# Designing a minibinder against a PIN domain-containing protein

The target was a PIN domain-containing protein from Candidatus Woesearchaeota archaeon.

Target sequence: MNYFFDTYALIELIEGNEQYKKYFSETVITLRDNLAEMYYFLLKTYGEKKALFYCEKFSRIVVDFPLSAISKAMLFRYANKKKKLSYIDSFGYTYALEHDLAFVTGDRAFKGMKNVEIVR

Starting binder: MSDKPYAEMTSAEKVQFWKEELGEAARAGRLSPEVQRRLARLFAAADRILARQARRGSDAPYTPEEARELSRILSKLALLDVTHNNPPIR

In silico complex, binder last:
């Protein structure tokens, strides 16, 4: 099974959440924007040295988000504007859906959506 | 050894980078025997492609199929690193 980790999932993996151990034998990818969001969180919480270390390490599982995918992501965000989804989550989720990946998140706003695994 | 950023490395340099990085993890006992077998297969597959390219000449391009397979192998190596070679953040 192939998985897309949003920023929440990346941080939980790094912080050793046992609910994420099942993904250790699986394929996981993310986007550059999720990495940027992770970097900022790690910078605030653990300092620049650790933020740089994990950002460099996780940069190697980042995939490109093509410009042609912007319209689908933004239409999705607009159609779901009541959920107040971020641009980054909209990019991540629609990328995951397009590539038949399971979108792994802690955000309950995605409950009931196709291809979603909510893991806290 | 080059201090070149990973993104600037050639495919051959990236394969060597992973052999060093994940080989050290294996010697340190951080990787299970199953993960080590997966690594060996990925490195063998990468080495076959690199050898075929080298036989055509050091400047020869990879075929489209070779480039796709190398990209797939490198992605799997990076994933093994982030899932199986992660020190505790604390």
């Amino acid at each position: 099974m192939n998985y897309f980790f949003d920023t929440y999932a990346l941080i939980e993996l790094i912080e050793g959440n046992e609910q994420y151990k099942k993904y250790f034998s699986e394929t996981v990818i993310t986007l550059r924007d999720n990495l940027a969001e992770m970097y900022y969180f790690l910078l605030k919480t653990y300092g620049e040295k650790k933020a740089l270390f994990y950002c460099e390490k996780f940069s190697r599982i980042v995939v490109d988000f093509p410009l042609s995918a912007i319209s689908k992501a933004m239409l999705f965000r607009y159609a779901n504007k009541k959920k107040k989804l971020s641009y980054i989550d909209s990019f991540g989720y629609t990328y995951a859906l397009e590539h038949d990946l399971a979108f792994v998140t802690g955000d309950r706003a995605f409950k009931g959506m196709k291809n979603v695994e909510i893991v806290r | 050894m080059s201090d070149k950023p990973y993104a600037e490395m050639t495919s051959a340099e990236k394969v060597q980078f992973w052999k060093e990085e994940l080989g050290e993890a294996a010697r340190a006992g951080r990787l299970s025997p199953e993960v080590q077998r997966r690594l060996a297969r990925l490195f063998a597959a990468a080495d076959r492609i690199l050898a075929r390219q080298a036989r055509r000449g050091s400047d020869a391009p990879y075929t489209p199929e070779e480039a796709r397979e190398l990209s797939r192998i490198l992605s799997k190596l990076a994933l093994l690193d982030v899932t199986h070679n992660n020190p505790p953040i604390r």

All structures and outcomes here were computational predictions, not laboratory measurements.

## The C-terminal loop and the adjoining helix

The first variant carried N86Y, in the loop following the binder's third helix, where asparagine had rested against target K57. The mutation was predicted to boost binding greatly. Tyrosine kept that contact, added a hydrogen bond to K57 and reached target F53, probably because its ring offered a broad surface while its hydroxyl remained available for polar interactions. Binder P87 lost its hold on target F53 and Y54, while binder R72, K76 and P88 gained contacts. This design became the template, the best so far and the basis for further mutations.

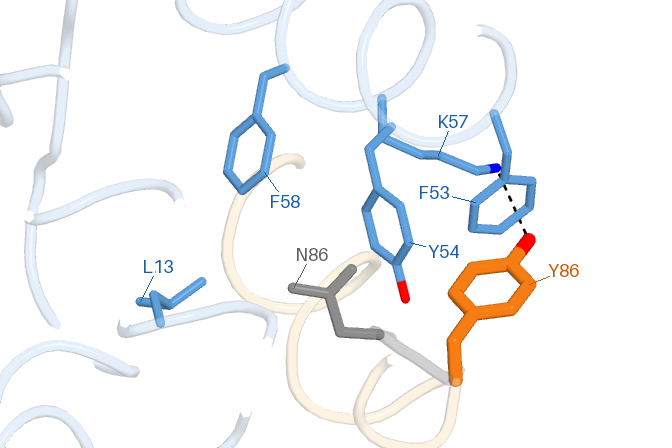
N86Y beside target F53, Y54 and K57, with the old side chain in gray, the new one in orange and target residues in blue. The close-ups each come from a single predicted structure, whose polar contacts are dashed; some don't hold up in repeat predictions, and the text doesn't count them.

The next variant combined W18E in helix 1, S75Q in helix 3 and I89Y in the C-terminal loop. W18 had leaned on target R60, and S75 had hydrogen-bonded to the backbone of target V28. I89 had nestled among target I14, E15, Y46, K50 and Y54, with a main-chain hydrogen bond to I14. Together, the mutations were expected to reduce affinity sharply. The binder could not be placed reliably, leaving no way to assign blame among them.

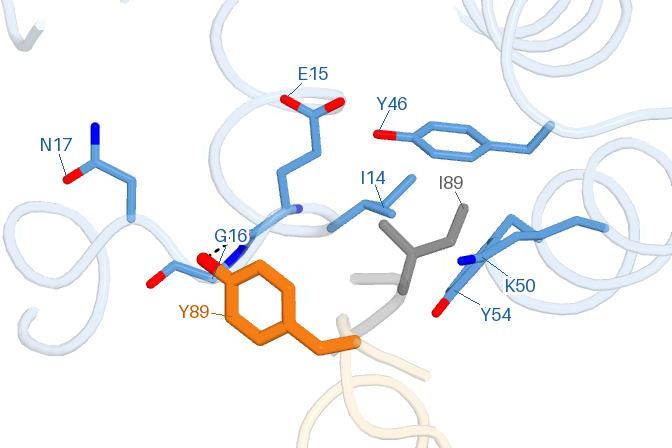
I89Y among target residues including I14, Y46, K50 and Y54.

V82W enlarged a helix 3 valine that sat against target Y54, K57 and F58. It was predicted to destabilize the complex severely. Tryptophan touched the same residues, but nearby binder A78, T83 and H84 lost contact with target R60, L13 and F24, respectively. The indole was probably too bulky for the space and disturbed how the helix sat.

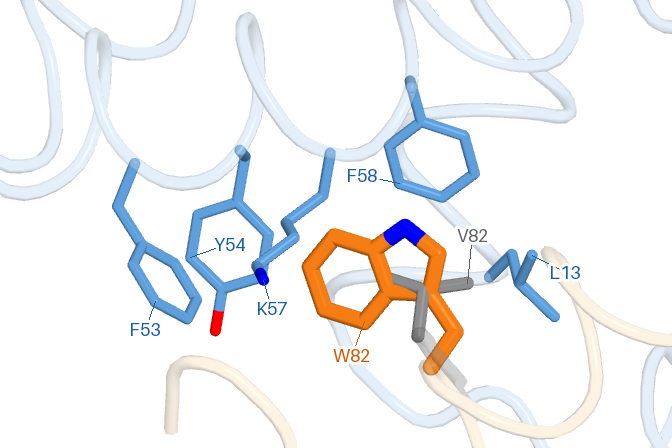
V82W next to target Y54, K57 and F58.

W18Q, T83L and I89W came together, changing the tryptophan at target R60, a helix 3 threonine lying against target L13 and F24, and the isoleucine beside target I14, Y46 and Y54. Predicted binding was greatly diminished. No trustworthy arrangement of the chains emerged. Both variants with a large aromatic at binder position 89 had fared badly, which hinted at crowding, but both had also removed the ring at position 18.

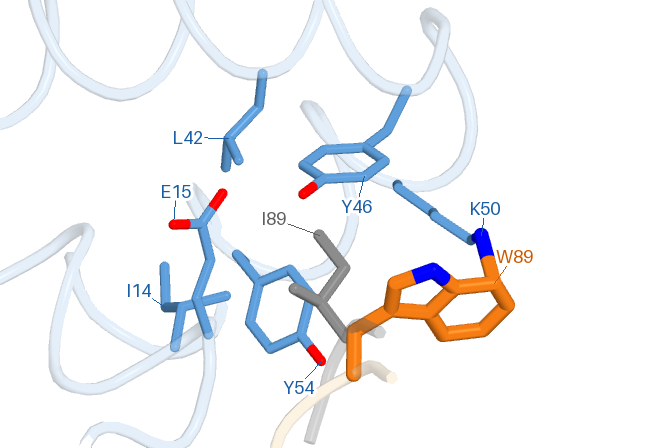
I89W with target I14, L42, Y46 and Y54.

D81Y replaced a helix 3 aspartate that formed salt bridges with target K57 and R60. This mutation alone was expected to reduce affinity drastically, and the binder's position became too uncertain to read contacts from. A neutral tyrosine cannot form salt bridges, so the loss of charge pairing was a likely cause, perhaps compounded by bulk.

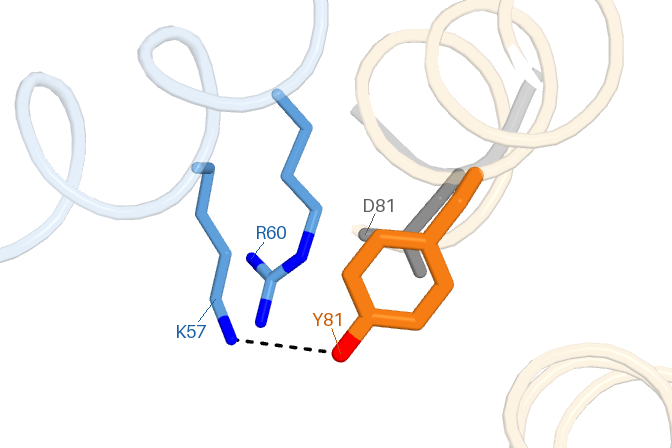
D81Y near target K57 and R60.

## Helix 3 along target F24 to V28

H84Q exchanged a helix 3 histidine that lay against target F24. The change was predicted to stabilize the complex. Glutamine only grazed F24, and binder A78 eased away from target R60, but R38 in binder helix 2 gained a hydrogen bond to target S25. The local contacts did not explain the gain, though a flexible polar side chain may have let the binder settle differently. H84Q joined N86Y in the template.

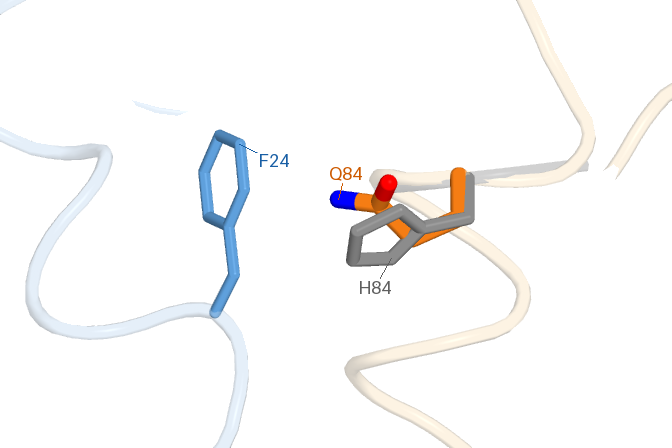
H84Q beside target F24.

S75G removed the serine side chain that hydrogen-bonded to the backbone of target V28. A large reduction in affinity was predicted. Glycine merely brushed target T27, and the bond between binder R38 and target S25 also disappeared. The hydroxyl had probably pinned this part of helix 3 to the target, although glycine's tendency to weaken helices could have contributed.

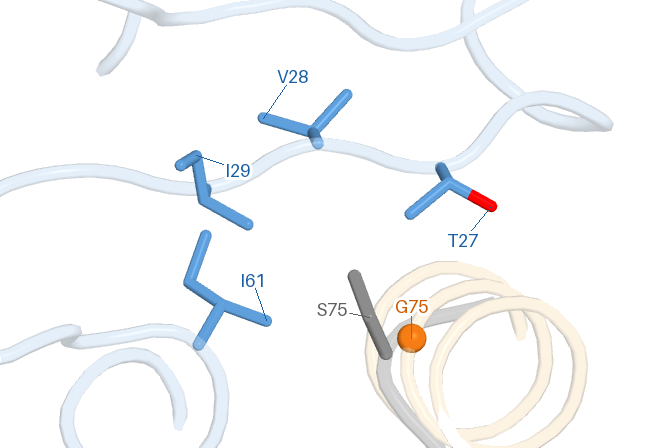
S75G with target T27, V28, I29 and I61.

With T83Y, an aromatic ring took the place of the threonine touching target L13 and F24. This was predicted to diminish binding substantially. Tyrosine retained F24 but lost L13, and neighboring binder V82 parted from target Y54. As at position 82, a compact side chain seemed to fit where a large ring disrupted the surrounding contacts.

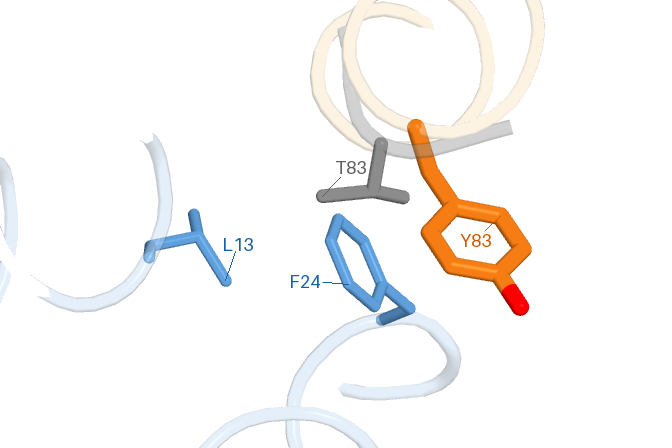
T83Y next to target L13 and F24.

## The ends of helix 3 and the flanking contacts

Another variant joined R72H and L80V in helix 3 to Y86Q in the loop. R72 had contacted target T27, L80 had skimmed target F24 and S25, and Y86 had engaged target F53 and K57. The set was predicted to destabilize the complex strongly. Histidine still met T27, valine had no consistent partner, and glutamine kept F53 but let go of K57. Binder I89 also lost its main-chain bond to target I14. Given the earlier effect of N86Y, removing the tyrosine was a plausible contributor, but this variant did not isolate it.

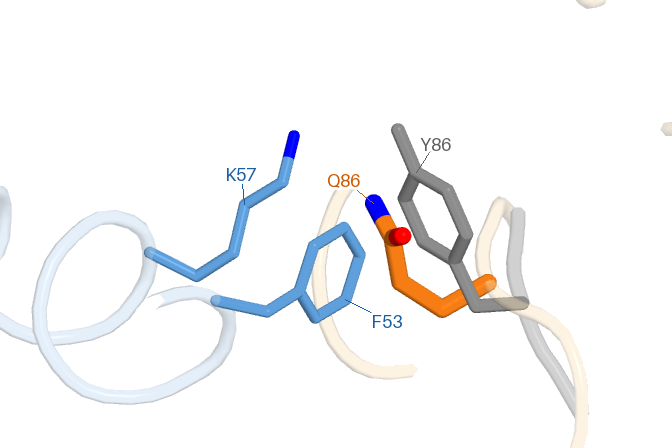
Y86Q beside target F53 and K57.

F17L and W18F altered the helix 1 aromatics resting on target R60, while R72E reversed the charge of the arginine at target T27. This combination was expected to enhance affinity. F18 stayed against R60, whereas L17 made only glancing contact. E72 kept T27 and hydrogen-bonded to the backbone of target M1. In addition, binder E21 formed salt bridges with target K57 and R60, possibly because its smaller neighbors gave it room. No single mutation could be credited, and all three entered the template.

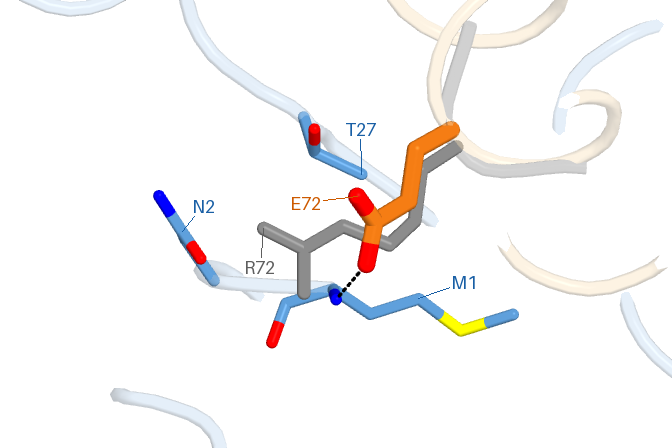
R72E with target M1, N2 and T27.

Y6E, R38K and P88L were then made together. Y6, in the N-terminal loop, had touched target R60, R38 had bonded to target S25, and P88, in the C-terminal loop, had lain against target G16. Modelled affinity fell steeply. Yet E6 formed a salt bridge with R60, K38 preserved the bond to S25, and L88 reached target I14, Y46 and Y54. Those last residues were partners of binder I89 in the template, suggesting that the loop had shifted. Binder E21 also lost its bridge to R60, so the new interactions may have come at the expense of better ones.

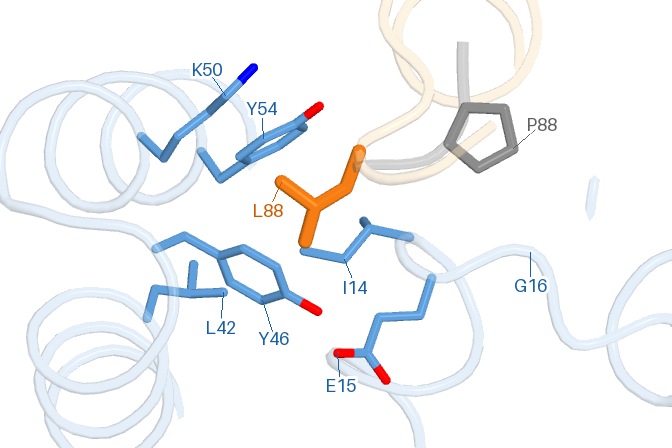
P88L among target residues including I14, G16, Y46 and Y54.

P88R changed only the proline beside target G16, and it was predicted to diminish binding. Arginine kept that contact but brought its positive charge close to target K21, while binder I89 lost its main-chain bond to target I14. Repulsion may have played a part, and both replacements at position 88 were consistent with proline's rigidity helping to shape the loop.

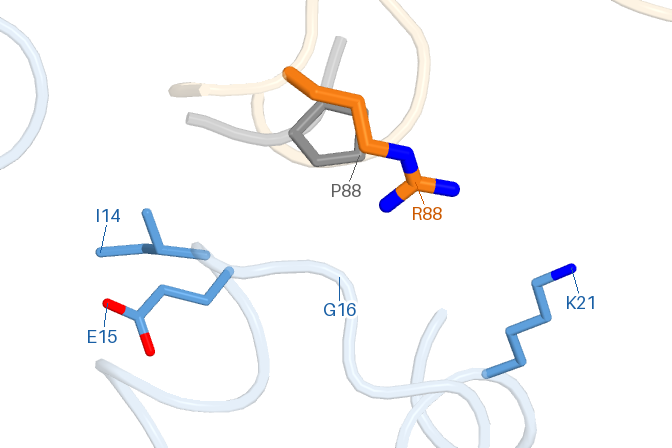
P88R near target I14, G16 and K21.

At the binder's C terminus, R90K replaced an arginine that made a salt bridge with target E15. Expected affinity was essentially unchanged, and the template kept arginine. Lysine touched target E15 and Y46 without forming the bridge, suggesting that this ion pair added little or that the new contact compensated for it.

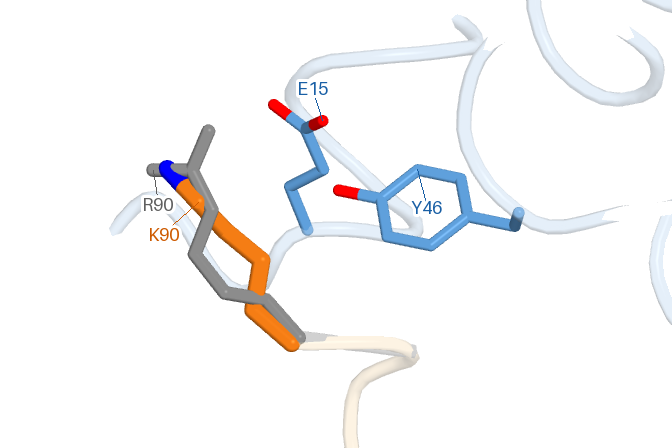
R90K beside target E15 and Y46.

## Around target K57 and R60

A78V enlarged a helix 3 alanine that only just reached target R60 and I61. The complex was predicted to be about as stable as before, so alanine stayed. Valine made fuller contact with both residues, but binder F18 lost its contact with R60 and binder D81 lost its salt bridge there. The gains and losses apparently cancelled.

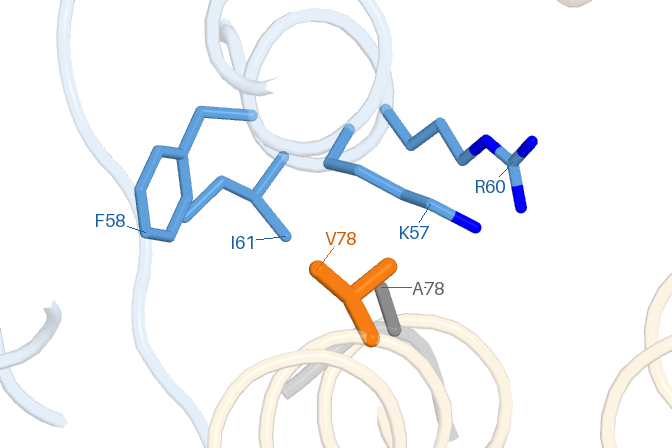
A78V with target K57, F58, R60 and I61.

D81R reversed the charge of the aspartate paired with target K57 and R60. The prediction was for a greatly destabilized complex. The salt bridges vanished, arginine sat close to the similarly charged K57, and binder Y86 lost its hydrogen bond to that lysine. Taken with D81Y, this pointed to a need for negative charge at position 81.

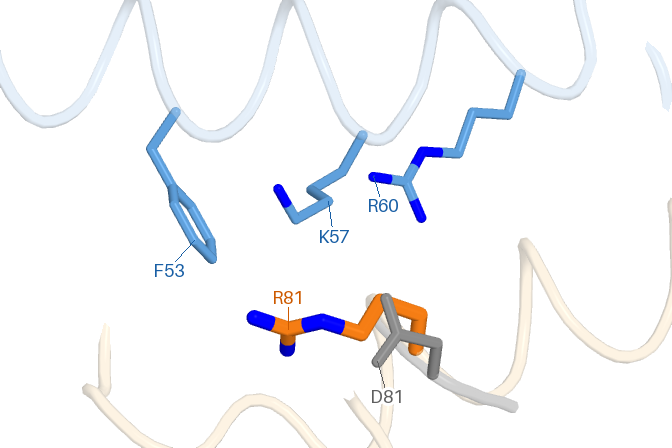
D81R next to target F53, K57 and R60.

In helix 1, L17H replaced the leucine at the fringe of target R60. It left predicted binding about level and was not carried forward. Histidine hydrogen-bonded to R60, while binder V82 lost contact with target Y54. Surface hydrogen bonds compete with water, which may explain why this one brought no clear benefit.

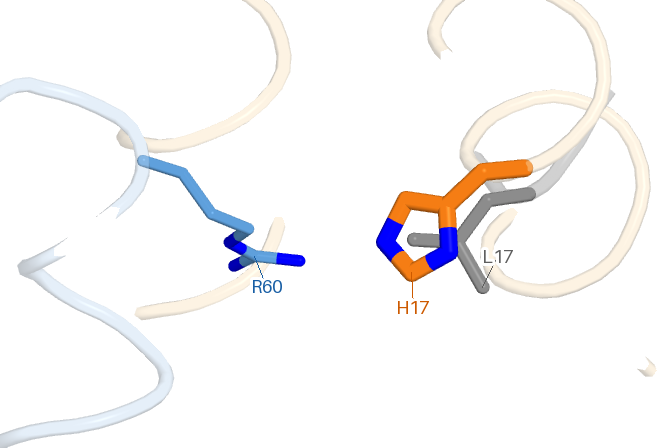
L17H beside target R60.

## Beside target F24 and T27

E72I, K76R and Q84M were combined along helix 3. E72 had engaged target T27 and the M1 backbone, K76 had lain along target E26 and T27, and Q84 had lightly touched target F24. The variant was expected to have much lower affinity. Isoleucine lost the M1 bond and scarcely reached T27, although R76 hydrogen-bonded to T27 and M84 settled against F24. Losing the polar group at position 72 or 84 might have outweighed those gains, but the effects could not be separated.

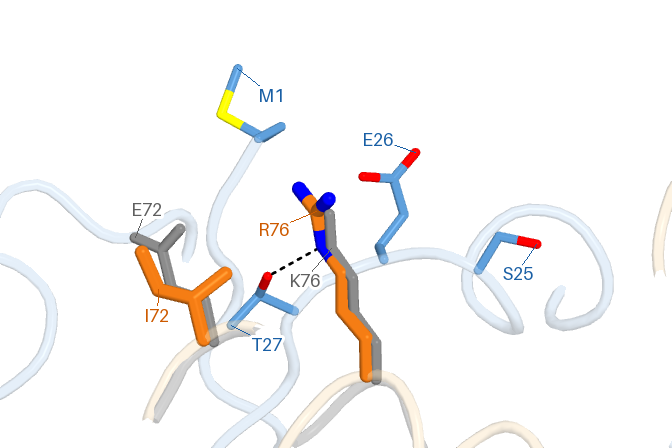
K76R and E72I with target M1, S25, E26 and T27.

Q84I changed just the glutamine at the edge of target F24. It was predicted to diminish binding sharply. Isoleucine found no lasting target contact, binder D81 lost its salt bridge to target K57, and binder V82 separated from target Y54. A stiff, β-branched side chain may have unsettled the end of the helix, which would explain how a residue with so little direct contact could matter.

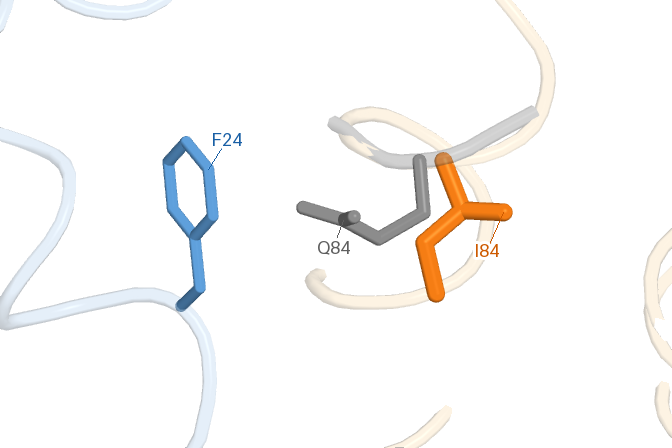
Q84I next to target F24.

## What this target wants from a binder

The best design overall carried F17L, W18F, R72E, H84Q and N86Y. It was predicted to bind far better than the starting binder, and its interface was modelled with confidence.

Final binder: MSDKPYAEMTSAEKVQLFKEELGEAARAGRLSPEVQRRLARLFAAADRILARQARRGSDAPYTPEEARELSEILSKLALLDVTQNYPPIR

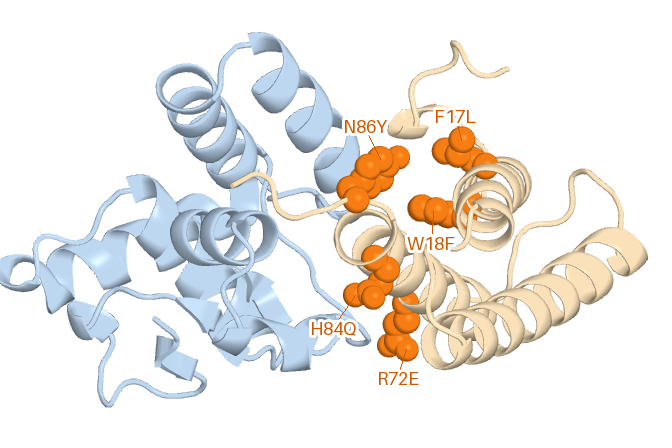
The whole final complex, with the target in pale blue, the binder in pale orange and side chains that differ from the start as orange spheres.

The predictions favored acidic and aromatic side chains around target K57 and R60. Single mutations gave the clearest support to aspartate at binder position 81 and tyrosine at 86, which also covered target F53. Binder E21, Y6 and F18 completed this patch, though their separate contributions were not established.

Along helix 3, the favored residues were compact: serine at 75 to bond with the target V28 backbone, valine at 82 against target Y54 and F58, and threonine at 83 against target L13 and F24. Glutamine did best among the residues tried at 84, while glutamate at 72 was supported only as part of a combination. In the loop, the predictions favored keeping proline at 88, with binder I89 seated among target I14, Y46 and Y54. Positions 17, 78 and 90 tolerated the substitutions tried.

The predictions argued against large rings at binder positions 82 and 83, glycine at 75, loss of the acid at 81, isoleucine at 84 and arginine at 88. Aromatics at 89 were suspect but never tested alone. New contacts were a poor guide by themselves, since several variants gained them while disturbing established ones and losing predicted affinity.